Designing a minibinder against 1,4-dihydroxy-2-naphthoyl-CoA hydrolase

Our target is 1,4-dihydroxy-2-naphthoyl-CoA hydrolase from Burkholderiaceae. Its site combines a strand whose backbone is available for pairing with a neighboring helix and loops that carry aromatic, aliphatic and polar side chains.

Here is the target: MREMKTPSSQPGAEIGFTWPIRVYYEDTDAGGIVFYANYLKFFERARTEWLRACGIEQSRLASETGTLFIVCSTSLEYHSPARLDDALSIVSRIERLGRASVDFVQEAWRDGTRLATGTVRVGCVDAVSLRPAALAPAVLGALRRGPPPDGLNSGPDRGADRTKPGMSTADE

And here is our starting minibinder, 77 residues long: SDFFSGPITLEIDVSFDEDGNLIAKVTMKNDKGEEEEAELSWKDNNVYYFSDKGMEIYLEDNYLVIKFDGEEVRIKL

Predicted structure:
Amino acid sequence: MREMKTPSSQPGAEIGFTWPIRVYYEDTDAGGIVFYANYLKFFERARTEWLRACGIEQSRLASETGTLFIVCSTSLEYHSPARLDDALSIVSRIERLGRASVDFVQEAWRDGTRLATGTVRVGCVDAVSLRPAALAPAVLGALRRGPPPDGLNSGPDRGADRTKPGMSTADE
Amino acid sequence: SDFFSGPITLEIDVSFDEDGNLIAKVTMKNDKGEEEEAELSWKDNNVYYFSDKGMEIYLEDNYLVIKFDGEEVRIKL
Repeated sequence: MREMKTPSSQPGAEIGFTWPIRVYYEDTDAGGIVFYANYLKFFERARTEWLRACGIEQSRLASETGTLFIVCSTSLEYHSPARLDDALSIVSRIERLGRASVDFVQEAWRDGTRLATGTVRVGCVDAVSLRPAALAPAVLGALRRGPPPDGLNSGPDRGADRTKPGMSTADE
Repeated sequence: SDFFSGPITLEIDVSFDEDGNLIAKVTMKNDKGEEEEAELSWKDNNVYYFSDKGMEIYLEDNYLVIKFDGEEVRIKL
């Protein structure tokens, strides 16, 4: 079933996150090719760094909120291989933000070539019982706000974009 | 035939059995329309051996472990 997406209709509003991944020798087989399941690992790293950029440390989630995240479902479409030393961009977006789950769409890119695409439904569960639980208000608020745009600590050269007039008036 | 010679779709669905043990249903499809499916349970300590390459898939705690051609990937569920 397709549900209506809620794309931003406002200029400059975007719920997305990009995280760089360098392919290391440990990510490749003997032929220097990334085994496709590693894209799920790259996607998980990107989601972790997205949450961290929003101020959420998953290692402390249970003690601070009484809840955990668990993957409820995920899919991966593998298109093309990555090789040792490739610089990948993992582009992540929230497709749907529910009361107890978050649907992500994630892509792995090498320059202009999309290597893999995936979806992930992350569910929130009570840390003890593992039954479904609502996202804690702080977590929900952080996910709605999205990661900071082009933060200095999210990647190289992000702090150089200071030449645009009026950009600071839209920051929240 | 070589199942992995082209694009691959991997789907993972997570659920719990009546005793609260984690179950993962893993489906792999290739671009030739061939499909393999495994249902994994940590309680049963089962390992799925995929077709002709010795791919092993199993659950270890809340991780899905995939071993293939000397590589190991651990995916936190």

At the outset, the binder's first strand pairs with the target strand from Cys72 to Tyr78. The binder's later strands lie over target Phe35, Tyr36, Ala37, Asn38 and Leu40, and reach Asp29.

Every structure and outcome we discuss comes from computer prediction, and none has been measured in an experiment. At each step a script edits the current lead, meaning the best design so far, and only improvements are carried forward.

Step 1. We begin with S41Y, which is predicted to bind more weakly. This position, on the binder's third strand, makes no lasting contact with the target as either serine or tyrosine. Elsewhere, binder Ile8 loses its packing against target Tyr78, but the contacts offer no clear explanation. Ser41 stays.

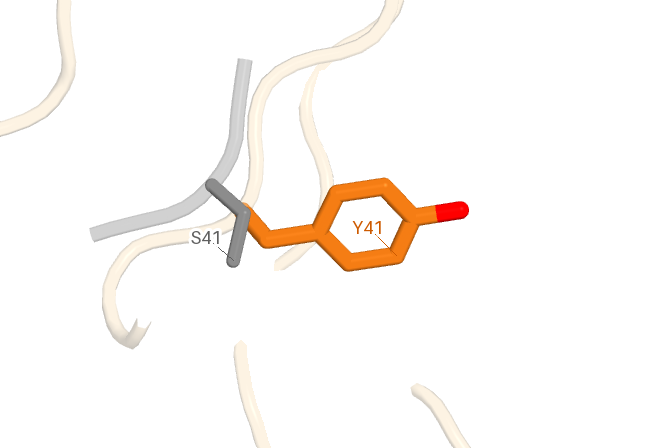
The S41Y edit, with no target residue near enough to draw; close-ups show the old side chain in gray, the new one in orange and target residues in blue. Each close-up shows one of several predicted models, with close polar atoms joined by dashes; the discussion ignores those that don't recur across predictions.

Step 2. With E71L, on the seventh strand, predicted affinity falls. Binder Glu71 rests against target Asp29, and leucine extends that contact to Thr28 and Phe35, while binder Leu77 loses its packing against target Val71. Perhaps a greasy side chain suits this polar loop poorly, despite touching more of it. We discard the edit.

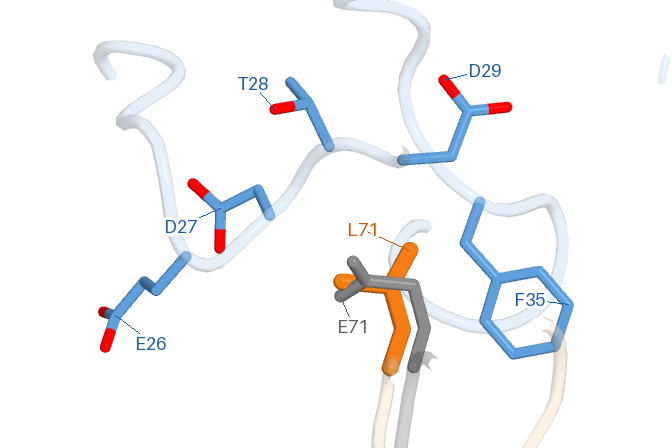
E71L beside target Thr28, Asp29 and Phe35.

Step 3. At the same position, E71Q is predicted to bind more tightly. Glutamine keeps the contact with target Asp29, adds one with Thr28, and hydrogen bonds to the Thr28 backbone. Binder Leu10 also gains contact with target Leu40. The neutral amide plausibly helps by removing a negative charge beside an aspartate while supplying a hydrogen bond donor, which leucine's side chain lacks. This becomes the current lead.

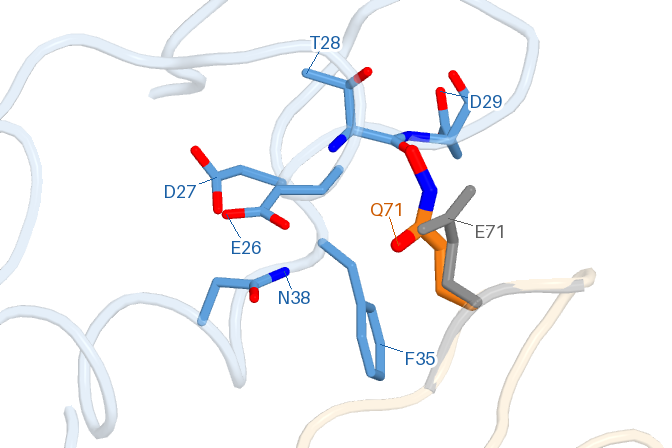
E71Q beside target Thr28, Asp29, Phe35 and Asn38.

Step 4. Next come P7V and V73L together, and predicted affinity falls sharply. In the current lead, loop residue Pro7 only grazes target Tyr78, whereas Val73, on the seventh strand, nestles against target Phe35, Ala37 and Asn38. The variant cannot be placed reliably on the target. Leucine may crowd a snug site, but we cannot separate the edits, and we keep neither.

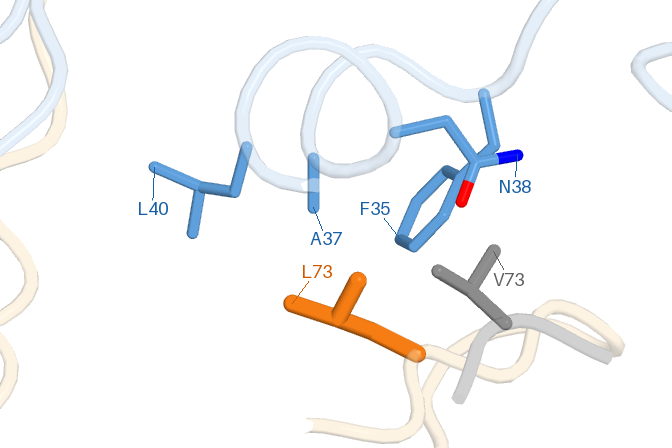
V73L with target Phe35, Ala37, Asn38 and Leu40.

Step 5. Combining L10D, V73R and L77F gives a far poorer predicted binder. Leu10, on the binder's first strand, had contacted target Tyr36 and Leu40, Val73 had faced the helix, and terminal Leu77 had paired with target Val71. No trustworthy binding arrangement emerges. Burying new charges in a largely nonpolar interface is a likely cost, though the bulkier terminus could contribute. We drop all three.

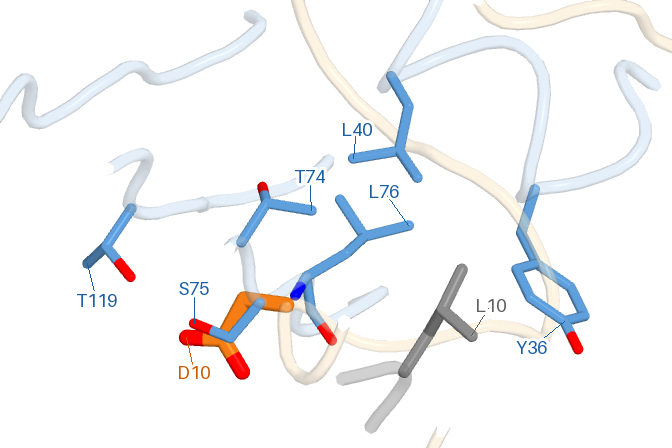
L10D, with the variant overlaid on the earlier design's pose, near target Tyr36, Leu40 and Leu76.

Step 6. The pair P7F and L10F is predicted to be neutral. Binder Phe10 preserves leucine's contacts with target Tyr36 and Leu40 and its backbone hydrogen bond to Leu76. Binder Phe7 now reaches Tyr36, while binder Ile8 loses it, so the extra bulk may simply trade one contact for another. The current lead stands.

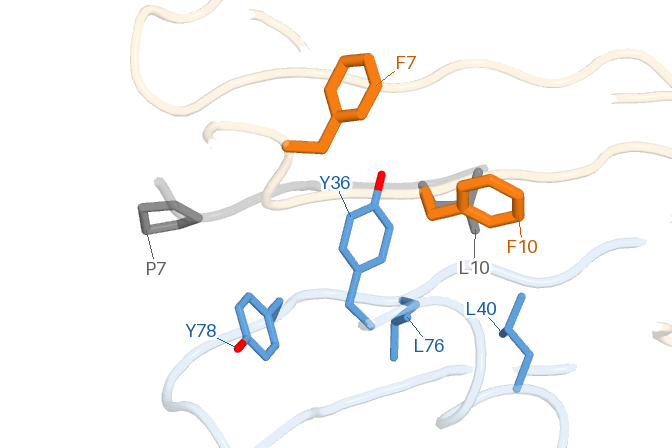
P7F and L10F with target Tyr36, Leu40, Leu76 and Tyr78.

Step 7. L10R with V73R underperforms in silico by a wide margin. Both edits put long, charged side chains where nonpolar ones had met the target helix, around Tyr36, Ala37 and Leu40. The modelled complex is too uncertain to read contacts from. Charge burial and crowding are both plausible, with neither edit singled out, and we keep neither.

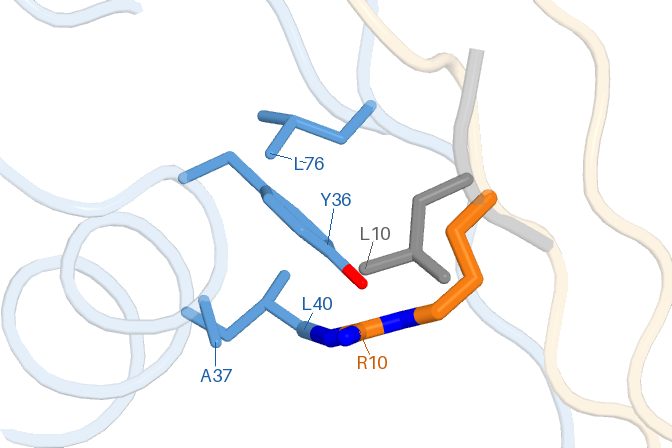
L10R with target Tyr36, Ala37, Leu40 and Leu76.

Step 8. Q71H is predicted to be strongly deleterious. Binder Gln71 had hydrogen bonded to the backbone of target Thr28, and with histidine the binder has no dependable placement. Histidine can donate hydrogen bonds too, so polarity alone seems insufficient. Glutamine's reach and flexibility may be what fits this loop, and we retain it.

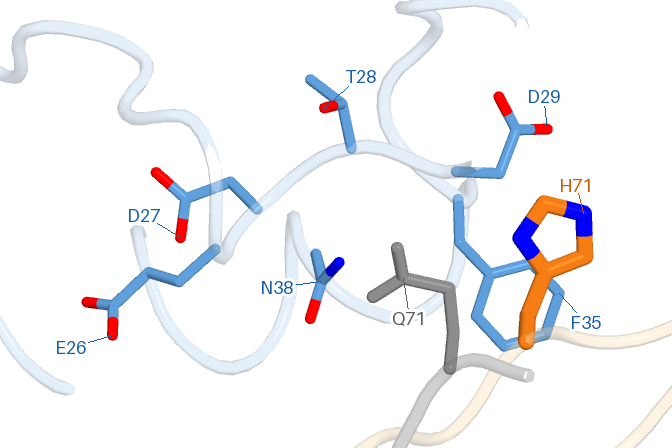
Q71H near target Thr28, Asp29, Phe35 and Asn38.

Step 9. On the first strand, I12T is predicted to bind much more weakly. Binder Ile12 both lies against target Thr74 and pairs with its backbone, whereas the variant finds no convincing fit. Threonine is also branched and comfortable in strands, so the likelier problem is lost nonpolar bulk. Ile12 stays.

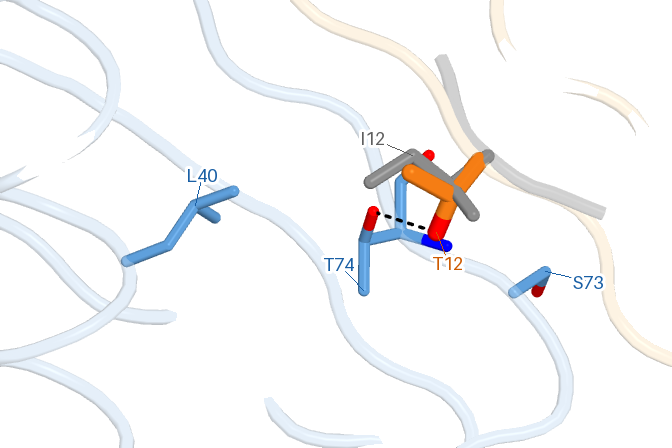
I12T with target Leu40, Ser73 and Thr74.

Step 10. With W42Q, in a binder loop, predicted affinity rises. Neither tryptophan nor glutamine touches the target consistently, and the only contact change is that binder Leu10 stops packing against target Leu40. The contacts do not explain the gain. The current lead now carries E71Q and W42Q.

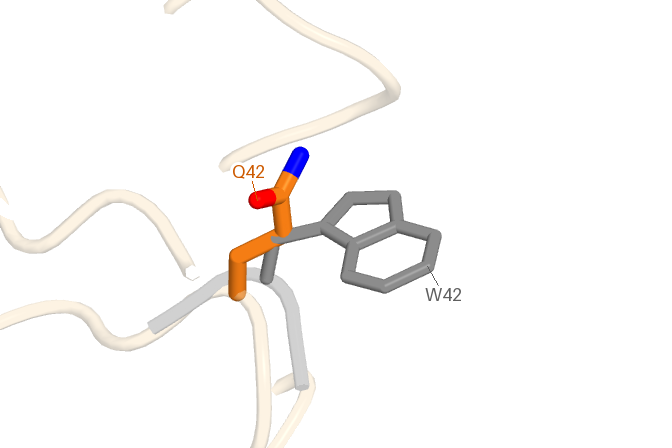
W42Q, with no target residue close enough to be shown.

Step 11. V14E, on the first strand, makes a far poorer predicted binder. Binder Val14 lies against target Val71 and Cys72 and hydrogen bonds to the Cys72 backbone. Glutamate gives up all of that and contacts target Ile70 instead. A carboxylate probably sits badly on this nonpolar stretch and disturbs the strand pairing, so valine remains.

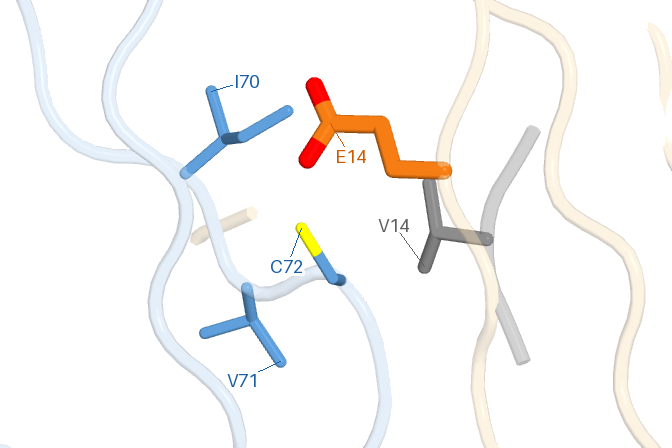
V14E alongside target Ile70, Val71 and Cys72.

Step 12. When I12Q is paired with K76M, predicted affinity falls steeply. Binder Gln12 keeps both the packing and the backbone bond with target Thr74, and position 76, on the seventh strand, only brushes target Val71 either way. Binder Val14 does lose its contact with Val71. A preference for nonpolar residues at position 12 would fit step 9, but K76M could share the responsibility. Both are discarded.

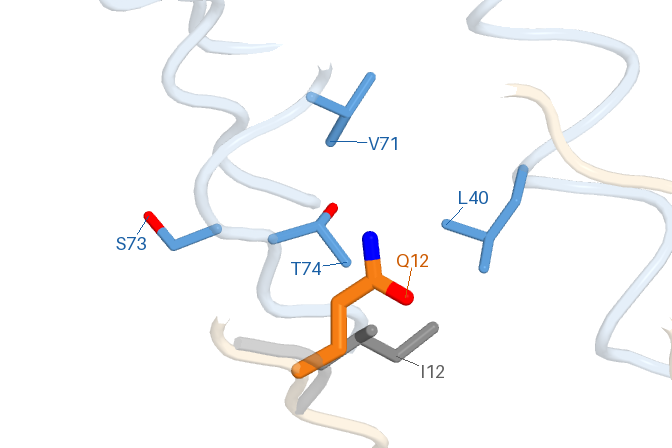
I12Q with target Leu40, Val71, Ser73 and Thr74.

Step 13. The trio L10F, V73H and L77V greatly underperforms in silico. Binder Phe10 contacts target Ala37 and Leu40 in place of Tyr36. Binder His73 keeps target Phe35 and hydrogen bonds to Asn38, but loses Ala37, which binder Ile75 picks up. Binder Val77 loses the backbone bond to target Val71, and binder Gln71 its packing against target Thr28. Since L10F was tolerated in step 6, suspicion leans toward the other edits, without proof. None is retained.

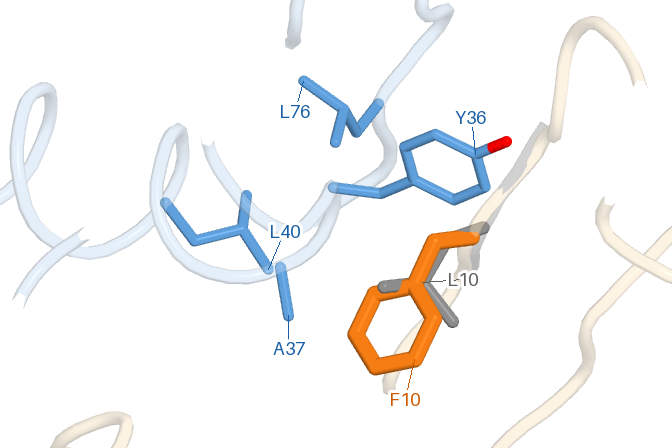
L10F with target Tyr36, Ala37, Leu40 and Leu76.

Step 14. I8L, on the first strand, leaves predicted affinity essentially unchanged. Leucine, like isoleucine, lies against target Tyr36 and pairs with the backbone of Tyr78. The two isomers appear to do the same job, and the current lead keeps Ile8.

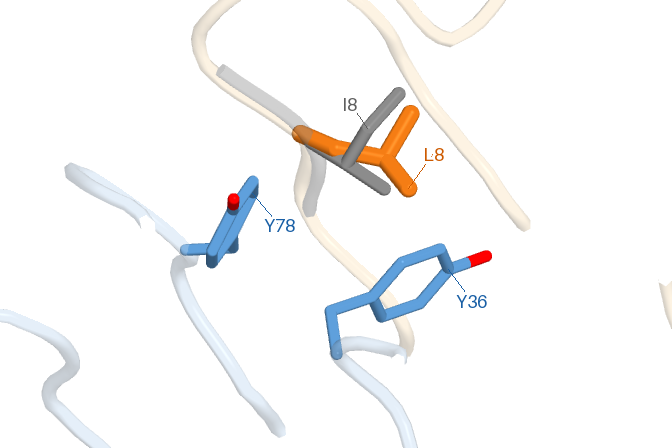
I8L with target Tyr36 and Tyr78.

Step 15. L10R together with I66S is predicted to be highly deleterious. Binder Leu10 had contacted target Tyr36, and Ile66, on the binder's sixth strand, had contacted target Phe35. The variant's position on the target is unresolved. Either the added charge or the lost nonpolar cover over these rings could be responsible, and we leave both edits behind.

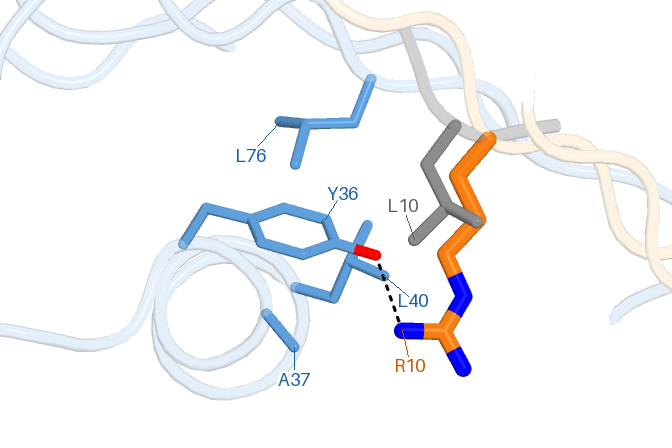
L10R near target Tyr36, Ala37, Leu40 and Leu76.

Step 16. I8L, M28I and F68Y together yield a better predicted binder. Binder Leu8 keeps that position's contacts and adds packing against target Tyr78. Position 28, on the second strand, still only skims target Tyr36, and Tyr68, on the sixth, meets target Phe35 as phenylalanine did. Because I8L alone was neutral, the gain seems to need at least one of its companions. All three enter the current lead.

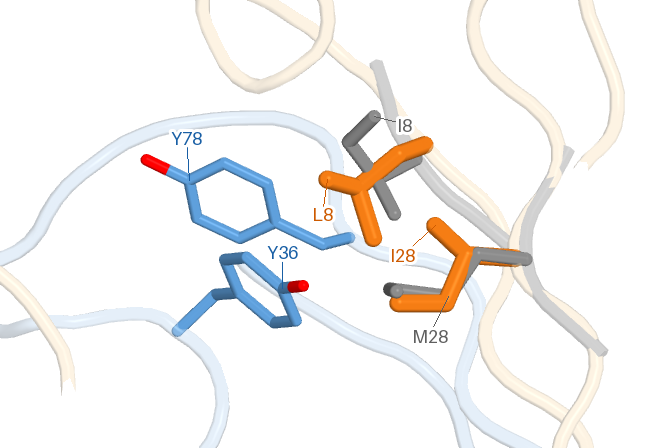
I8L and M28I with target Tyr36 and Tyr78.

Step 17. I28V is predicted to be neutral. Both side chains make only glancing contact with target Tyr36, which may be why trimming a carbon matters so little. The current lead keeps Ile28.

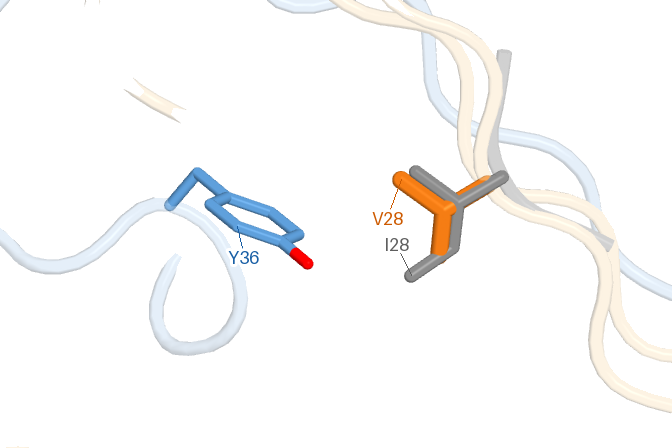
I28V next to target Tyr36.

Step 18. L10S with N62I is predicted to bind more tightly. Binder Ser10 keeps the backbone bond to target Leu76 but gives up leucine's packing against Tyr36 and Leu40. Binder loop position 62 has no persistent target contact before or after. Elsewhere, binder Phe4 gains target Phe35 as binder Ile66 and Val73 leave it, Ile66 meets target Ala37, and binder Thr9 meets target Glu77. A smaller residue at position 10 may let the interface resettle, although we cannot credit either edit alone. We keep both.

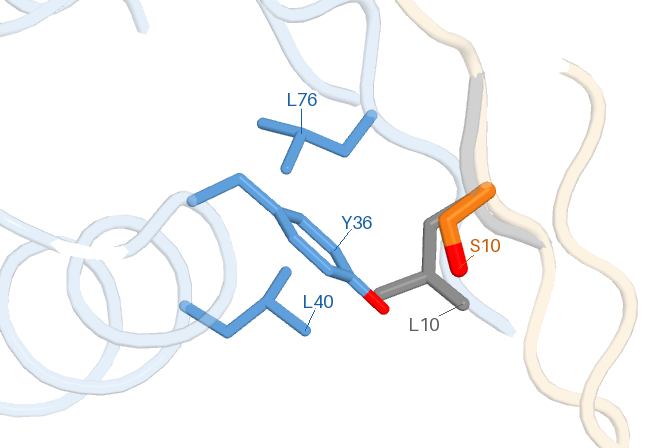
L10S with target Tyr36, Leu40 and Leu76.

That last variant is our best design overall. It carries I8L, L10S, M28I, W42Q, N62I, F68Y and E71Q, and it is a far better predicted binder than the start, with a confidently modelled interface.

Here is its sequence: SDFFSGPLTSEIDVSFDEDGNLIAKVTIKNDKGEEEEAELSQKDNNVYYFSDKGMEIYLEDIYLVIKYDGQEVRIKL

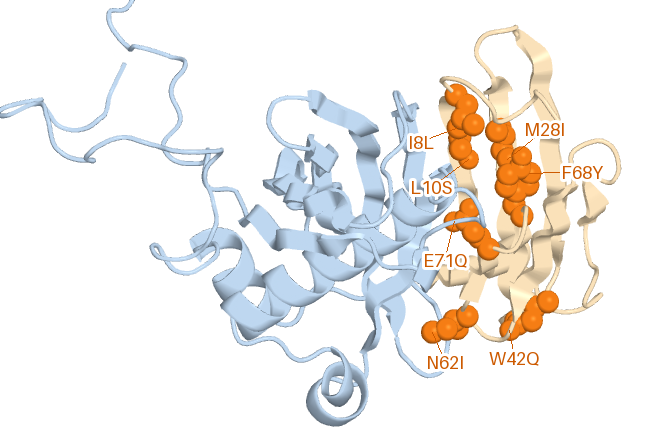
The whole final complex, with the target in pale blue, the binder in pale orange and side chains that differ from the start as orange spheres.

So what does this target want? The predictions favor a binder strand that pairs with the target's, joining binder positions 8, 10, 12 and 14 to the backbones of target Tyr78, Leu76, Thr74 and Cys72, with binder Leu77 pairing at target Val71. Along that strand they favor isoleucine or leucine at 8, and nonpolar isoleucine and valine at 12 and 14. Position 10 is more permissive, accommodating leucine, phenylalanine or serine in suitable company, although every variant with a charge there, always alongside other edits, fares far worse.

Around target Phe35, Tyr36 and the rest of the helix, the predictions favor largely nonpolar cover, supplied by binder Phe4, Ile28, Met55, Ile66, Tyr68, Val73 and Ile75. Compact valine is the safest choice at 73, though larger residues were tried only in combinations. Beside target Thr28 and Asp29, they favor a flexible, neutral amide at binder position 71 over glutamate, leucine or histidine.

They argue against polar or charged replacements at binder positions 12 and 14, and more tentatively against charge at 10 and bulk at 73. Positions away from the interface, such as 41 and 42, can also shift predicted affinity, so contacts alone are an incomplete guide.